# Side-chain replacements in a minibinder for a Bacillaceae response regulator

The target is a two-component response regulator from Bacillaceae, or possibly one domain of it.

Target sequence: MQNPMYNVLIVEDDFRVAEITKGFVEKVDGFNVIGLCKTGAETESFLFNLNETTPDLILLDVYIPDVNGLDLFWKIRENLHQVDIVMITAAKEVYTIEEALRGGIFDYIVKPVDFNRFKRTLDTFKDQRGSLSSKEKLNQEEIDLLTRAQSPSQSAALVEQEQLPKGIDSITLDKVKNILSLHSDTGITASSLGEAVGISRSTARRYLEYLVSISEARAELSYGDVGRPERLYISNK

Starting binder sequence: SRRLERRRERRLREAINRFVNPREGDDEDEMFDEMLRVMFAPLGQEDLREYRVDTERDRALKQQFLQFLDAYSN

The predicted pose of the binder on its target:
Amino acid sequence: MQNPMYNVLIVEDDFRVAEITKGFVEKVDGFNVIGLCKTGAETESFLFNLNETTPDLILLDVYIPDVNGLDLFWKIRENLHQVDIVMITAAKEVYTIEEALRGGIFDYIVKPVDFNRFKRTLDTFKDQRGSLSSKEKLNQEEIDLLTRAQSPSQSAALVEQEQLPKGIDSITLDKVKNILSLHSDTGITASSLGEAVGISRSTARRYLEYLVSISEARAELSYGDVGRPERLYISNK
Amino acid sequence: SRRLERRRERRLREAINRFVNPREGDDEDEMFDEMLRVMFAPLGQEDLREYRVDTERDRALKQQFLQFLDAYSN
Repeated sequence: MQNPMYNVLIVEDDFRVAEITKGFVEKVDGFNVIGLCKTGAETESFLFNLNETTPDLILLDVYIPDVNGLDLFWKIRENLHQVDIVMITAAKEVYTIEEALRGGIFDYIVKPVDFNRFKRTLDTFKDQRGSLSSKEKLNQEEIDLLTRAQSPSQSAALVEQEQLPKGIDSITLDKVKNILSLHSDTGITASSLGEAVGISRSTARRYLEYLVSISEARAELSYGDVGRPERLYISNK
Repeated sequence: SRRLERRRERRLREAINRFVNPREGDDEDEMFDEMLRVMFAPLGQEDLREYRVDTERDRALKQQFLQFLDAYSN
């Protein structure tokens, strides 16, 4: 009848990344974000000094401003044995990854975060917690399933990202680029470009914002005679 | 300043919440533009009417943001 809710703490010093990560967590059924901590001090206060609900899962970046993130990881490991930790970080150093693995992390995700990869981590966590909570003992096959969830072959199967993000079709992107180039001097709104390409305004905006994100276009606000400012997209040659 | 950063945090949280939980009569383009301004304008900048992608960090953030938009667009 009721599904369990797992409590998540996010440790991330960039509030923009933190809000996106919260959005990712909340898109996955069965999880509730109970806190956002920007510093090691805030994290320690949340976990050890305040009468807060203990999280089931911590999403931890090792790059936080006031402490060594691996030191914080080990402190959590030593004092909160029932909490699982997922690293979400730009850190790729072998030493950092080895330390996390030796400490029994649940998963290690390198930024930028792919949502499908992130969702698999959370779904795996939920499945393991649900399966293990109903049992006192496991046989070898059940144990192998738990340890195989982190196998290299499963991780390798996640490499499907090509040059384009999911949701961006190369044919439509070419059409968007063509229309954008025809308006290189004046710029174009997402609404007008959508009409020209034959796609919705929101779809056109998604393609245009992708082009902005890779510096093939820029966005400016233009104030018209009446109403709201218009967002104009301009091609970078 | 720290006060400007907290203001931006609140604005972003509000903009994301409106995007995820749209209400009848909301201007979708305005809410989208607000998210972009708060996400990508330089910290400390008072005029958020324009922005640029100028670092590898911002490029990674924009890719994550596009993933967020896709996850919530259906």

All structures here are computed models, and the binding outcomes are predictions drawn from them, not measurements.

## Round 1: Position 9

Is replacing E with K at binder position 9 neutral for binding? No, it is predicted to be detrimental, so the starting sequence remains the working design.

E9, in the binder's first helix, rests against target F15 and forms a salt bridge with target K38. With K9, the model finds no reliable placement for the binder. The charge reversal probably turns an attraction to K38 into a repulsion.

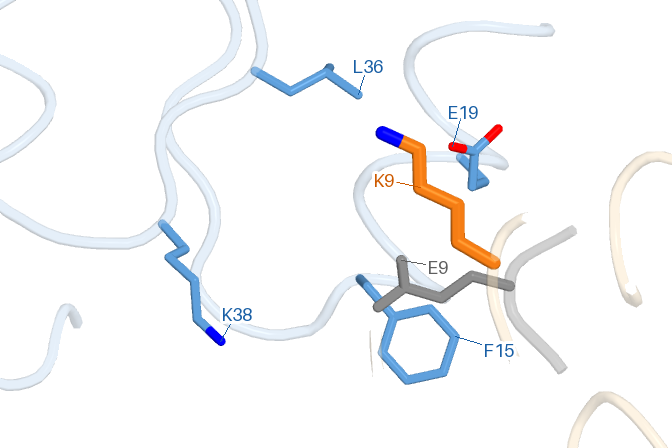
E to K at binder position 9, with the old side chain in gray, the new one in orange, and target F15, E19, L36 and K38 in blue. Throughout, dashed lines are the polar contacts of just the one model drawn; the text counts only contacts that most of the models share.

## Round 2: Position 53

Where does V to F at position 53 stand relative to the working design? It falls behind in predicted binding and is dropped.

V53 lies in a binder loop and has no lasting contact with the target, yet the F53 variant cannot be docked with confidence. The contacts do not explain this, though a bulky ring might disturb the loop's shape.

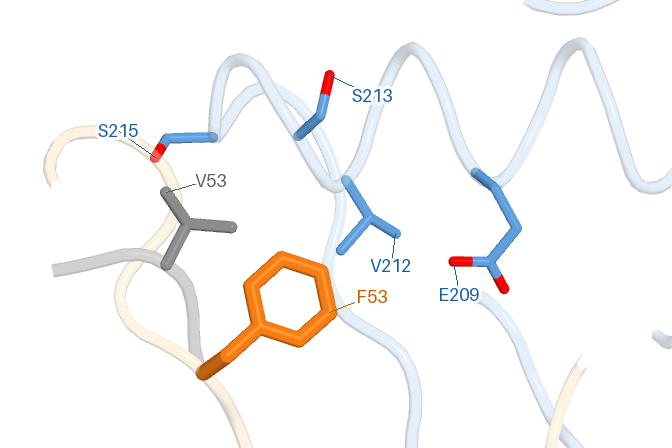
V to F at binder position 53, laid onto the earlier design's pose, with target E209, V212, S213 and S215.

## Round 3: Position 39

Briefly, what does M to R at position 39 do to binding? It greatly impairs it in the prediction, and M39 stays.

From the binder's second helix, M39 lies against target R16 and I20 and makes a backbone hydrogen bond to R16. The variant has no convincing bound arrangement. A likely reason is that a flexible, nonpolar side chain gives way to a positive charge beside the already positive R16.

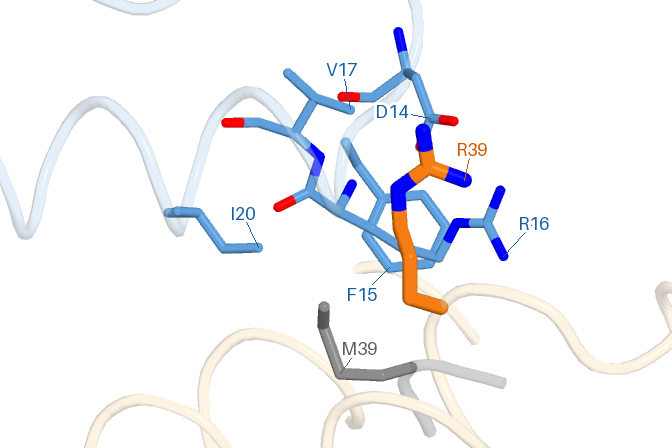
M to R at binder position 39, overlaid on the earlier pose, with target F15, R16 and I20.

## Round 4: Position 38

If a variant with V to I at position 38 were built, would it beat the working design? Most likely yes, according to the prediction, and I38 is carried forward.

V38, in the binder's second helix, only grazes target F15, and I38 has no consistent target contact. Elsewhere, binder E30 gains a contact with target P229. The extra carbon may adjust how the helix sits, but the contacts at position 38 do not account for the gain.

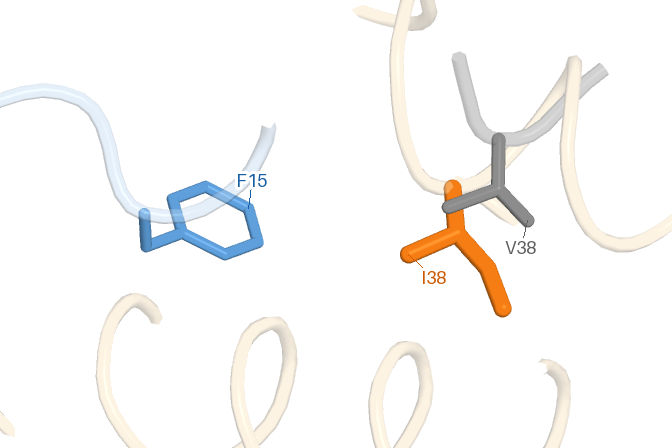
V to I at binder position 38, with target F15.

## Round 5: Position 39

Is M to D at position 39 deleterious to binding? Yes, it is predicted to be severely so, and the working design keeps M39.

Binder M39 has both packing and a backbone hydrogen bond with target R16, whereas D39 leaves the binder's placement uncertain. An acid might seem a natural partner for arginine, but this short, charged side chain probably cannot replace methionine's nonpolar surface.

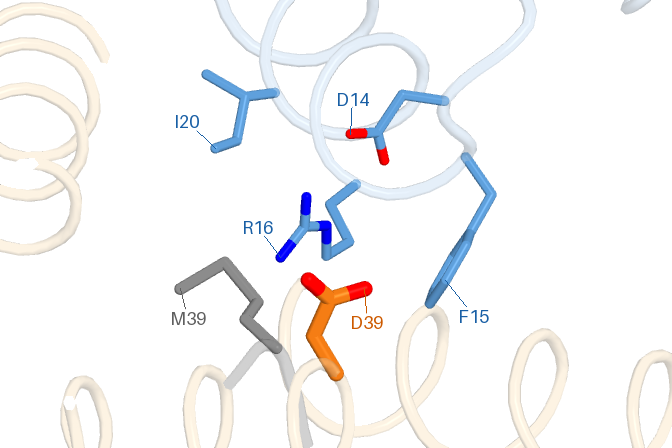
M to D at binder position 39, overlaid on the earlier pose, with target D14, F15, R16 and I20.

## Round 6: Position 67

Would ordering Q to R at position 67 give me a better binder? No, a far worse one is expected, so Q67 stays.

Q67, in the binder's third helix, hydrogen bonds to the backbone of target V113 and F115 and touches target D114. No dependable complex emerges with R67. Glutamine's amide can both donate and accept hydrogen bonds, while arginine's longer side chain only donates, so it probably cannot match this stretch of backbone.

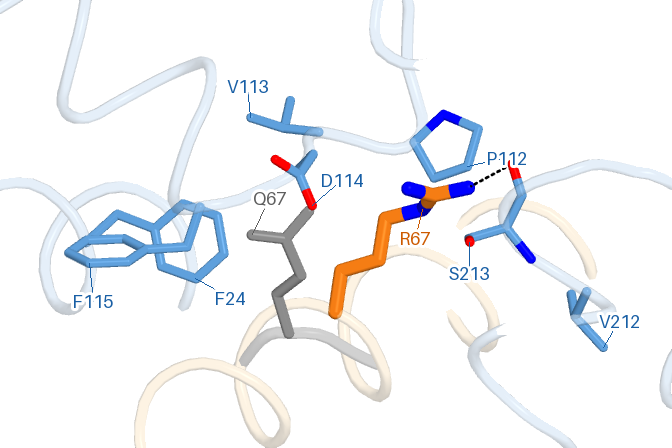
Q to R at binder position 67, with target residues including F24, V113, D114 and F115.

## Round 7: Position 30

Is E to A at position 30 a neutral change? No, it lowers predicted binding and is set aside.

E30, in the binder's second helix, leans on target P229, while A30 only brushes target L221 and P229. Binder R59 gains a contact with target S213, but the salt bridge from binder D29 to target R201 disappears. Removing a negative charge may weaken the attraction to this arginine-rich part of the target.

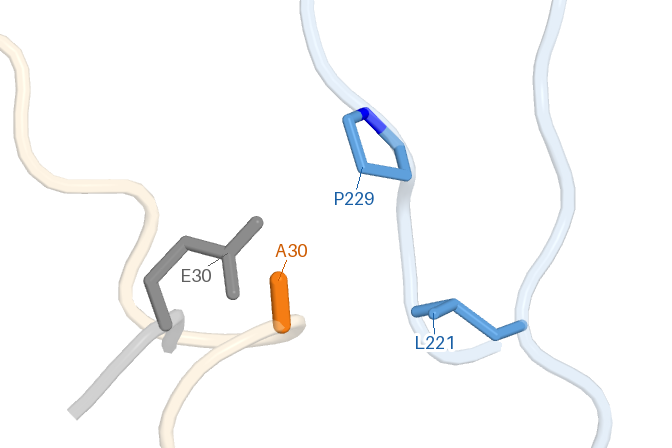
E to A at binder position 30, with target L221 and P229.

## Round 8: Position 60

How does A to F at position 60 compare with the working design? The two are about level in predicted binding, and A60 is retained.

Either side chain reaches target P112 from the binder's third helix. Other contacts shuffle: for example, binder Y51 gains packing against target R231 while binder F32 loses it. The large ring seems to fit, but it finds no additional partner.

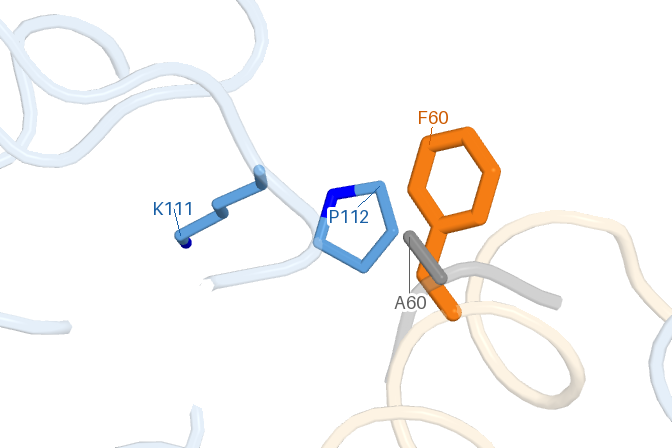
A to F at binder position 60, with target K111 and P112.

## Round 9: Position 39

In short, how does M to E at position 39 affect binding? It sharply impairs predicted binding, so M39 remains.

Binder M39 sits against target R16, but with E39 the model cannot settle on a complex. Glutamate is closer to methionine in length than aspartate is, so short reach alone is an unlikely explanation. With R, D and E all faring badly, the site appears to reject charge of either sign.

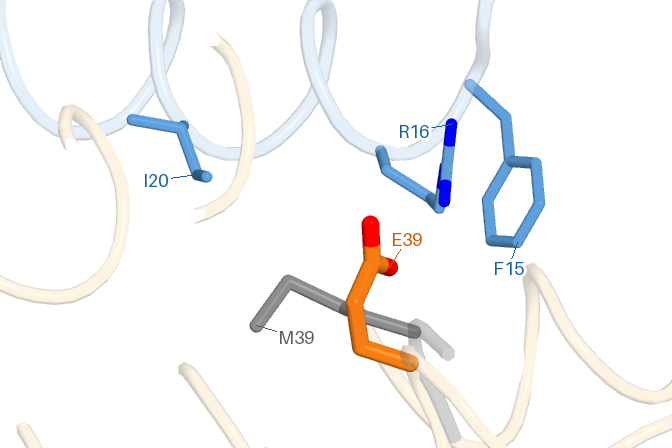
M to E at binder position 39, overlaid on the earlier pose, with target F15, R16 and I20.

## Round 10: Position 16

Would a binder made with I to M at position 16 outdo the working design? Most likely yes, the model suggests, and M16 joins I38 in the working design.

In the binder's first helix, I16 scarcely reaches target E19, whereas M16 settles against both E19 and I20. The longer, unbranched side chain plausibly spans the gap to the target helix. Contacts also shift elsewhere, including new packing between binder Y51 and target R231 and a lost salt bridge between binder E28 and target R201.

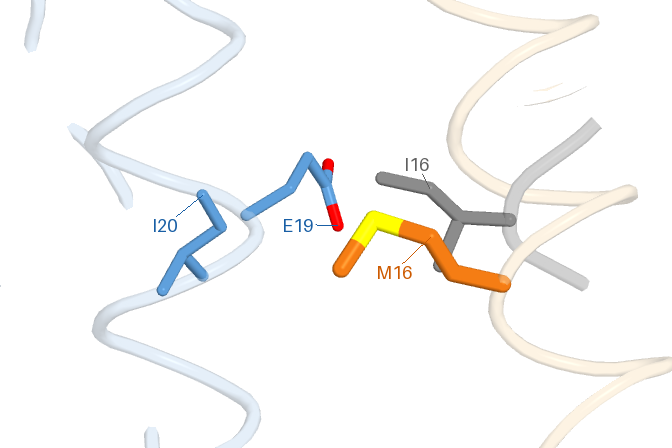
I to M at binder position 16, with target E19 and I20.

## Round 11: Position 51

Does Y to F at position 51 harm binding? Yes, it is computed to be deleterious, and Y51 is kept.

From a binder loop, Y51 hydrogen bonds to target R231 and rests against it. F51 holds no steady contact with the target, and binder L66 also loses touch with target Y210. Since the replacement removes only a hydroxyl group, that group's hydrogen bond probably holds the ring in place.

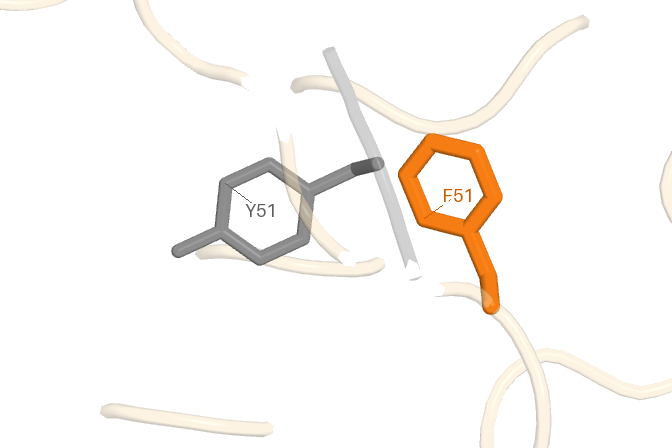
Y to F at binder position 51, with the old binder laid onto the new pose and no target residue close enough to draw.

## Round 12: Position 61

Would choosing L to V at position 61 give me a better binder than I have now? Yes, a better one is predicted, and V61 is carried forward.

L61, in the binder's third helix, touches target R16 and V17. V61 keeps only the R16 contact, and binder A60 no longer meets target P112. These losses do not explain the improvement, although the smaller side chain may relieve crowding.

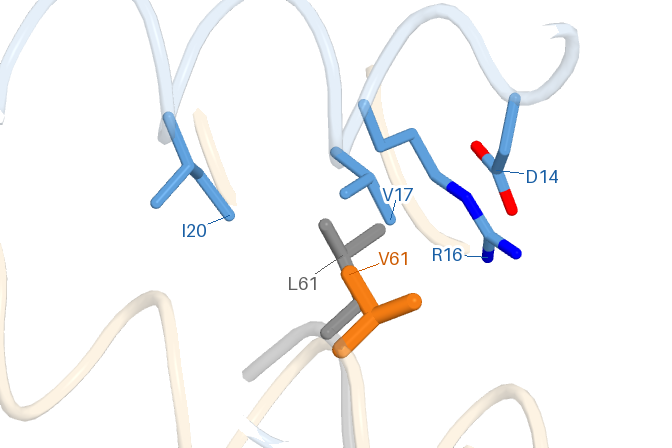
L to V at binder position 61, with target D14, R16, V17 and I20.

## Round 13: Position 71

Is A to G at position 71 neutral as far as binding goes? No, it is modelled as detrimental and is not adopted.

A71, near the end of the binder's third helix, contacts target F115 and makes a backbone hydrogen bond to target K27. G71 merely skims both. Binder F68 gains packing against target I20 and F24, while binder D29 loses its salt bridge to target R201. Glycine probably gives up useful nonpolar surface and may also loosen the helix.

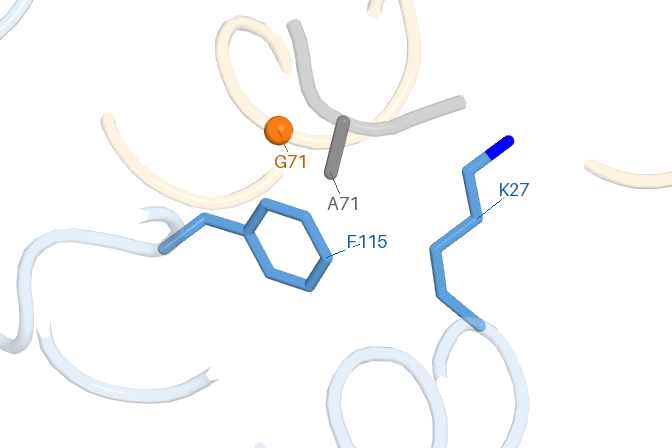
A to G at binder position 71, with target K27 and F115.

## Round 14: Position 16

Where does M to Y at position 16 rank against the working design? Its predicted binding is far behind, so M16 stays.

Binder M16 fits against target E19 and I20, but the Y16 variant yields no trustworthy docking. Taken with the isoleucine result, this suggests that the site rewards slender, flexible reach and cannot accommodate a broad, rigid ring.

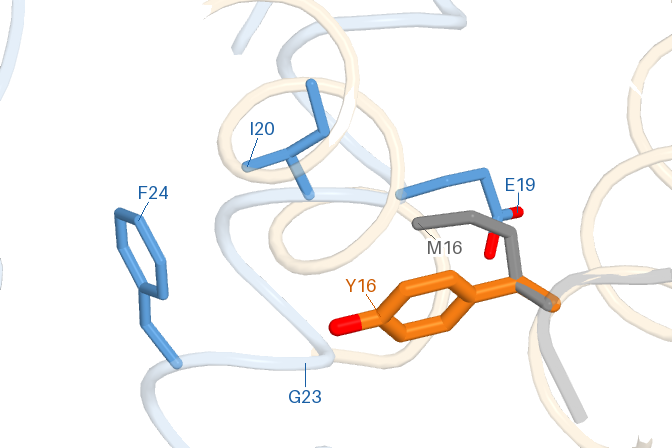
M to Y at binder position 16, overlaid on the earlier pose, with target E19, I20, G23 and F24.

## Round 15: Position 12

Briefly, what does L to I at position 12 mean for binding? It has essentially no predicted effect, and L12 remains.

L12, in the binder's first helix, lies against target F15, R16 and E19, and I12 keeps F15 and E19. Among other shifts, binder M39 gains a contact with target I20, while binder R8 loses one with F15. The two nonpolar isomers appear to serve about equally well.

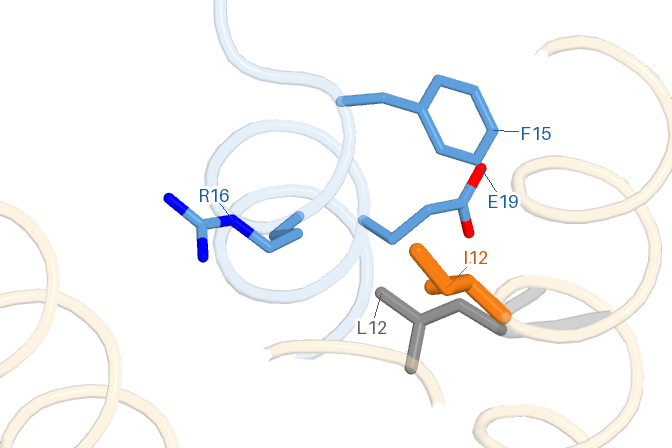
L to I at binder position 12, with target F15, R16 and E19.

## Round 16: Position 71

Assuming A to I at position 71 were built, would it beat the working design? Most likely yes: predicted binding improves, and I71 is carried forward.

Binder I71 preserves alanine's contact with target F115 and its backbone hydrogen bond to target K27, and adds packing against target F24 and K27. The progression from G through A to I suggests that more nonpolar bulk better fills the space by these aromatic rings and the lysine's hydrocarbon stem.

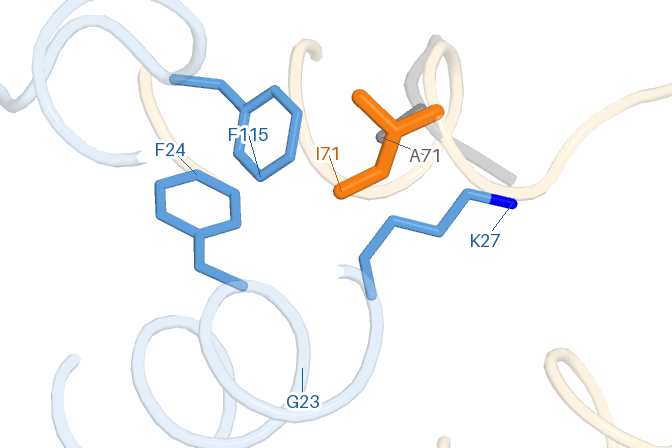
A to I at binder position 71, with target G23, F24, K27 and F115.

## Round 17: Position 30

Is E to D at position 30 deleterious? No, it is predicted to be about neutral, and E30 stays.

In the working design, binder E30 now rests on target R228 and forms a salt bridge with it. The shorter D30 has no stable target contact, though binder D33 gains a salt bridge to target R205. Since alanine sets an earlier working design back, negative charge here may matter more than any particular contact.

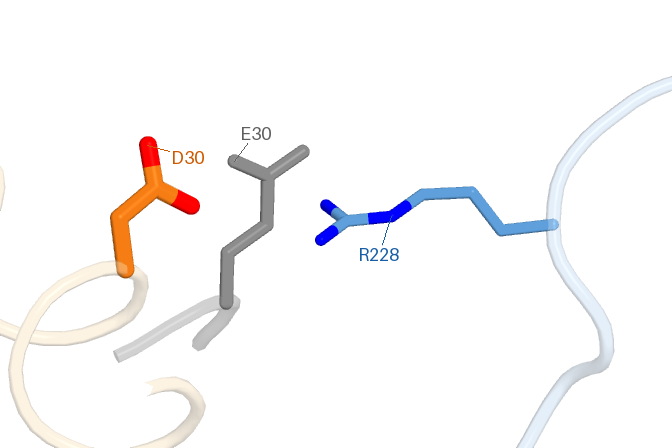
E to D at binder position 30, with target R228.

## Round 18: Position 57

Would ordering R to W at position 57 get me a better binder? No, a roughly equivalent one is expected, so R57 is retained.

R57, in the binder's third helix, forms salt bridges with target D13 and D14 but sits near the like charge of target R16. W57 instead hydrogen bonds to D14 and lies against target D14, V17 and K111. Broader packing and reduced repulsion plausibly offset the lost salt bridges.

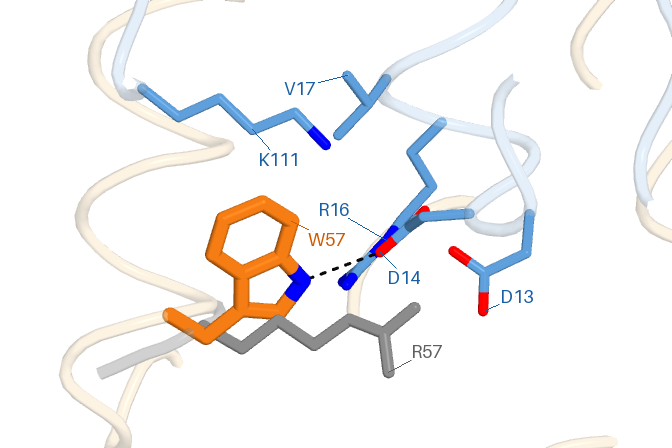
R to W at binder position 57, with target D13, D14, R16, V17 and K111.

## The resulting design

The best design overall combines I to M at position 16, V to I at position 38, L to V at position 61 and A to I at position 71. Its predicted binding is far better than that of the start, and its interface is modelled with confidence.

Final binder sequence: SRRLERRRERRLREAMNRFVNPREGDDEDEMFDEMLRIMFAPLGQEDLREYRVDTERDRAVKQQFLQFLDIYSN

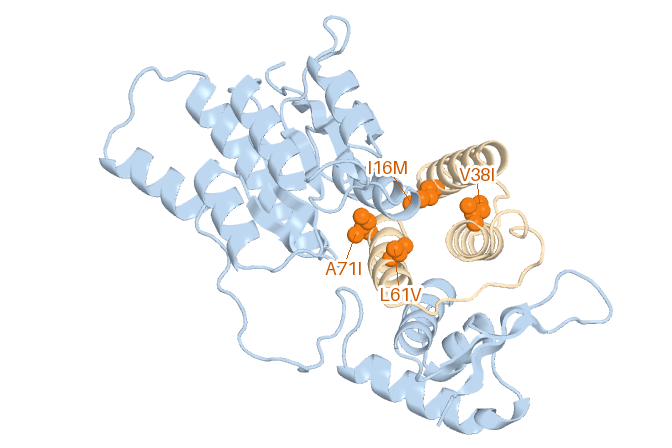
The whole final complex, with the target in pale blue, the binder in pale orange and the side chains that differ from the start as orange spheres.

## What this target wants from a binder

The predictions favor well-fitted nonpolar side chains along the target helix from F15 to K27: L or I at binder position 12, M at 16 and 39, V at 61, and I at 71, which also reaches target F115. They prefer I to V at binder position 38, for no clear reason in the contacts.

Among polar contacts, they favor binder E9 opposite target K38, binder Q67 against the backbone of target V113 and F115, and binder Y51 beside target R231. The binder's acidic stretch from D27 to E30 faces target R201, R205 and R228, and either acid serves at position 30. Binder positions 57 and 60 accept W and F respectively, without a gain.

The largest predicted losses come from a charge at binder position 39, tyrosine at 16 and arginine at 67. The predictions also disfavor lysine at 9, alanine at 30, phenylalanine at 51 or 53, and glycine at 71.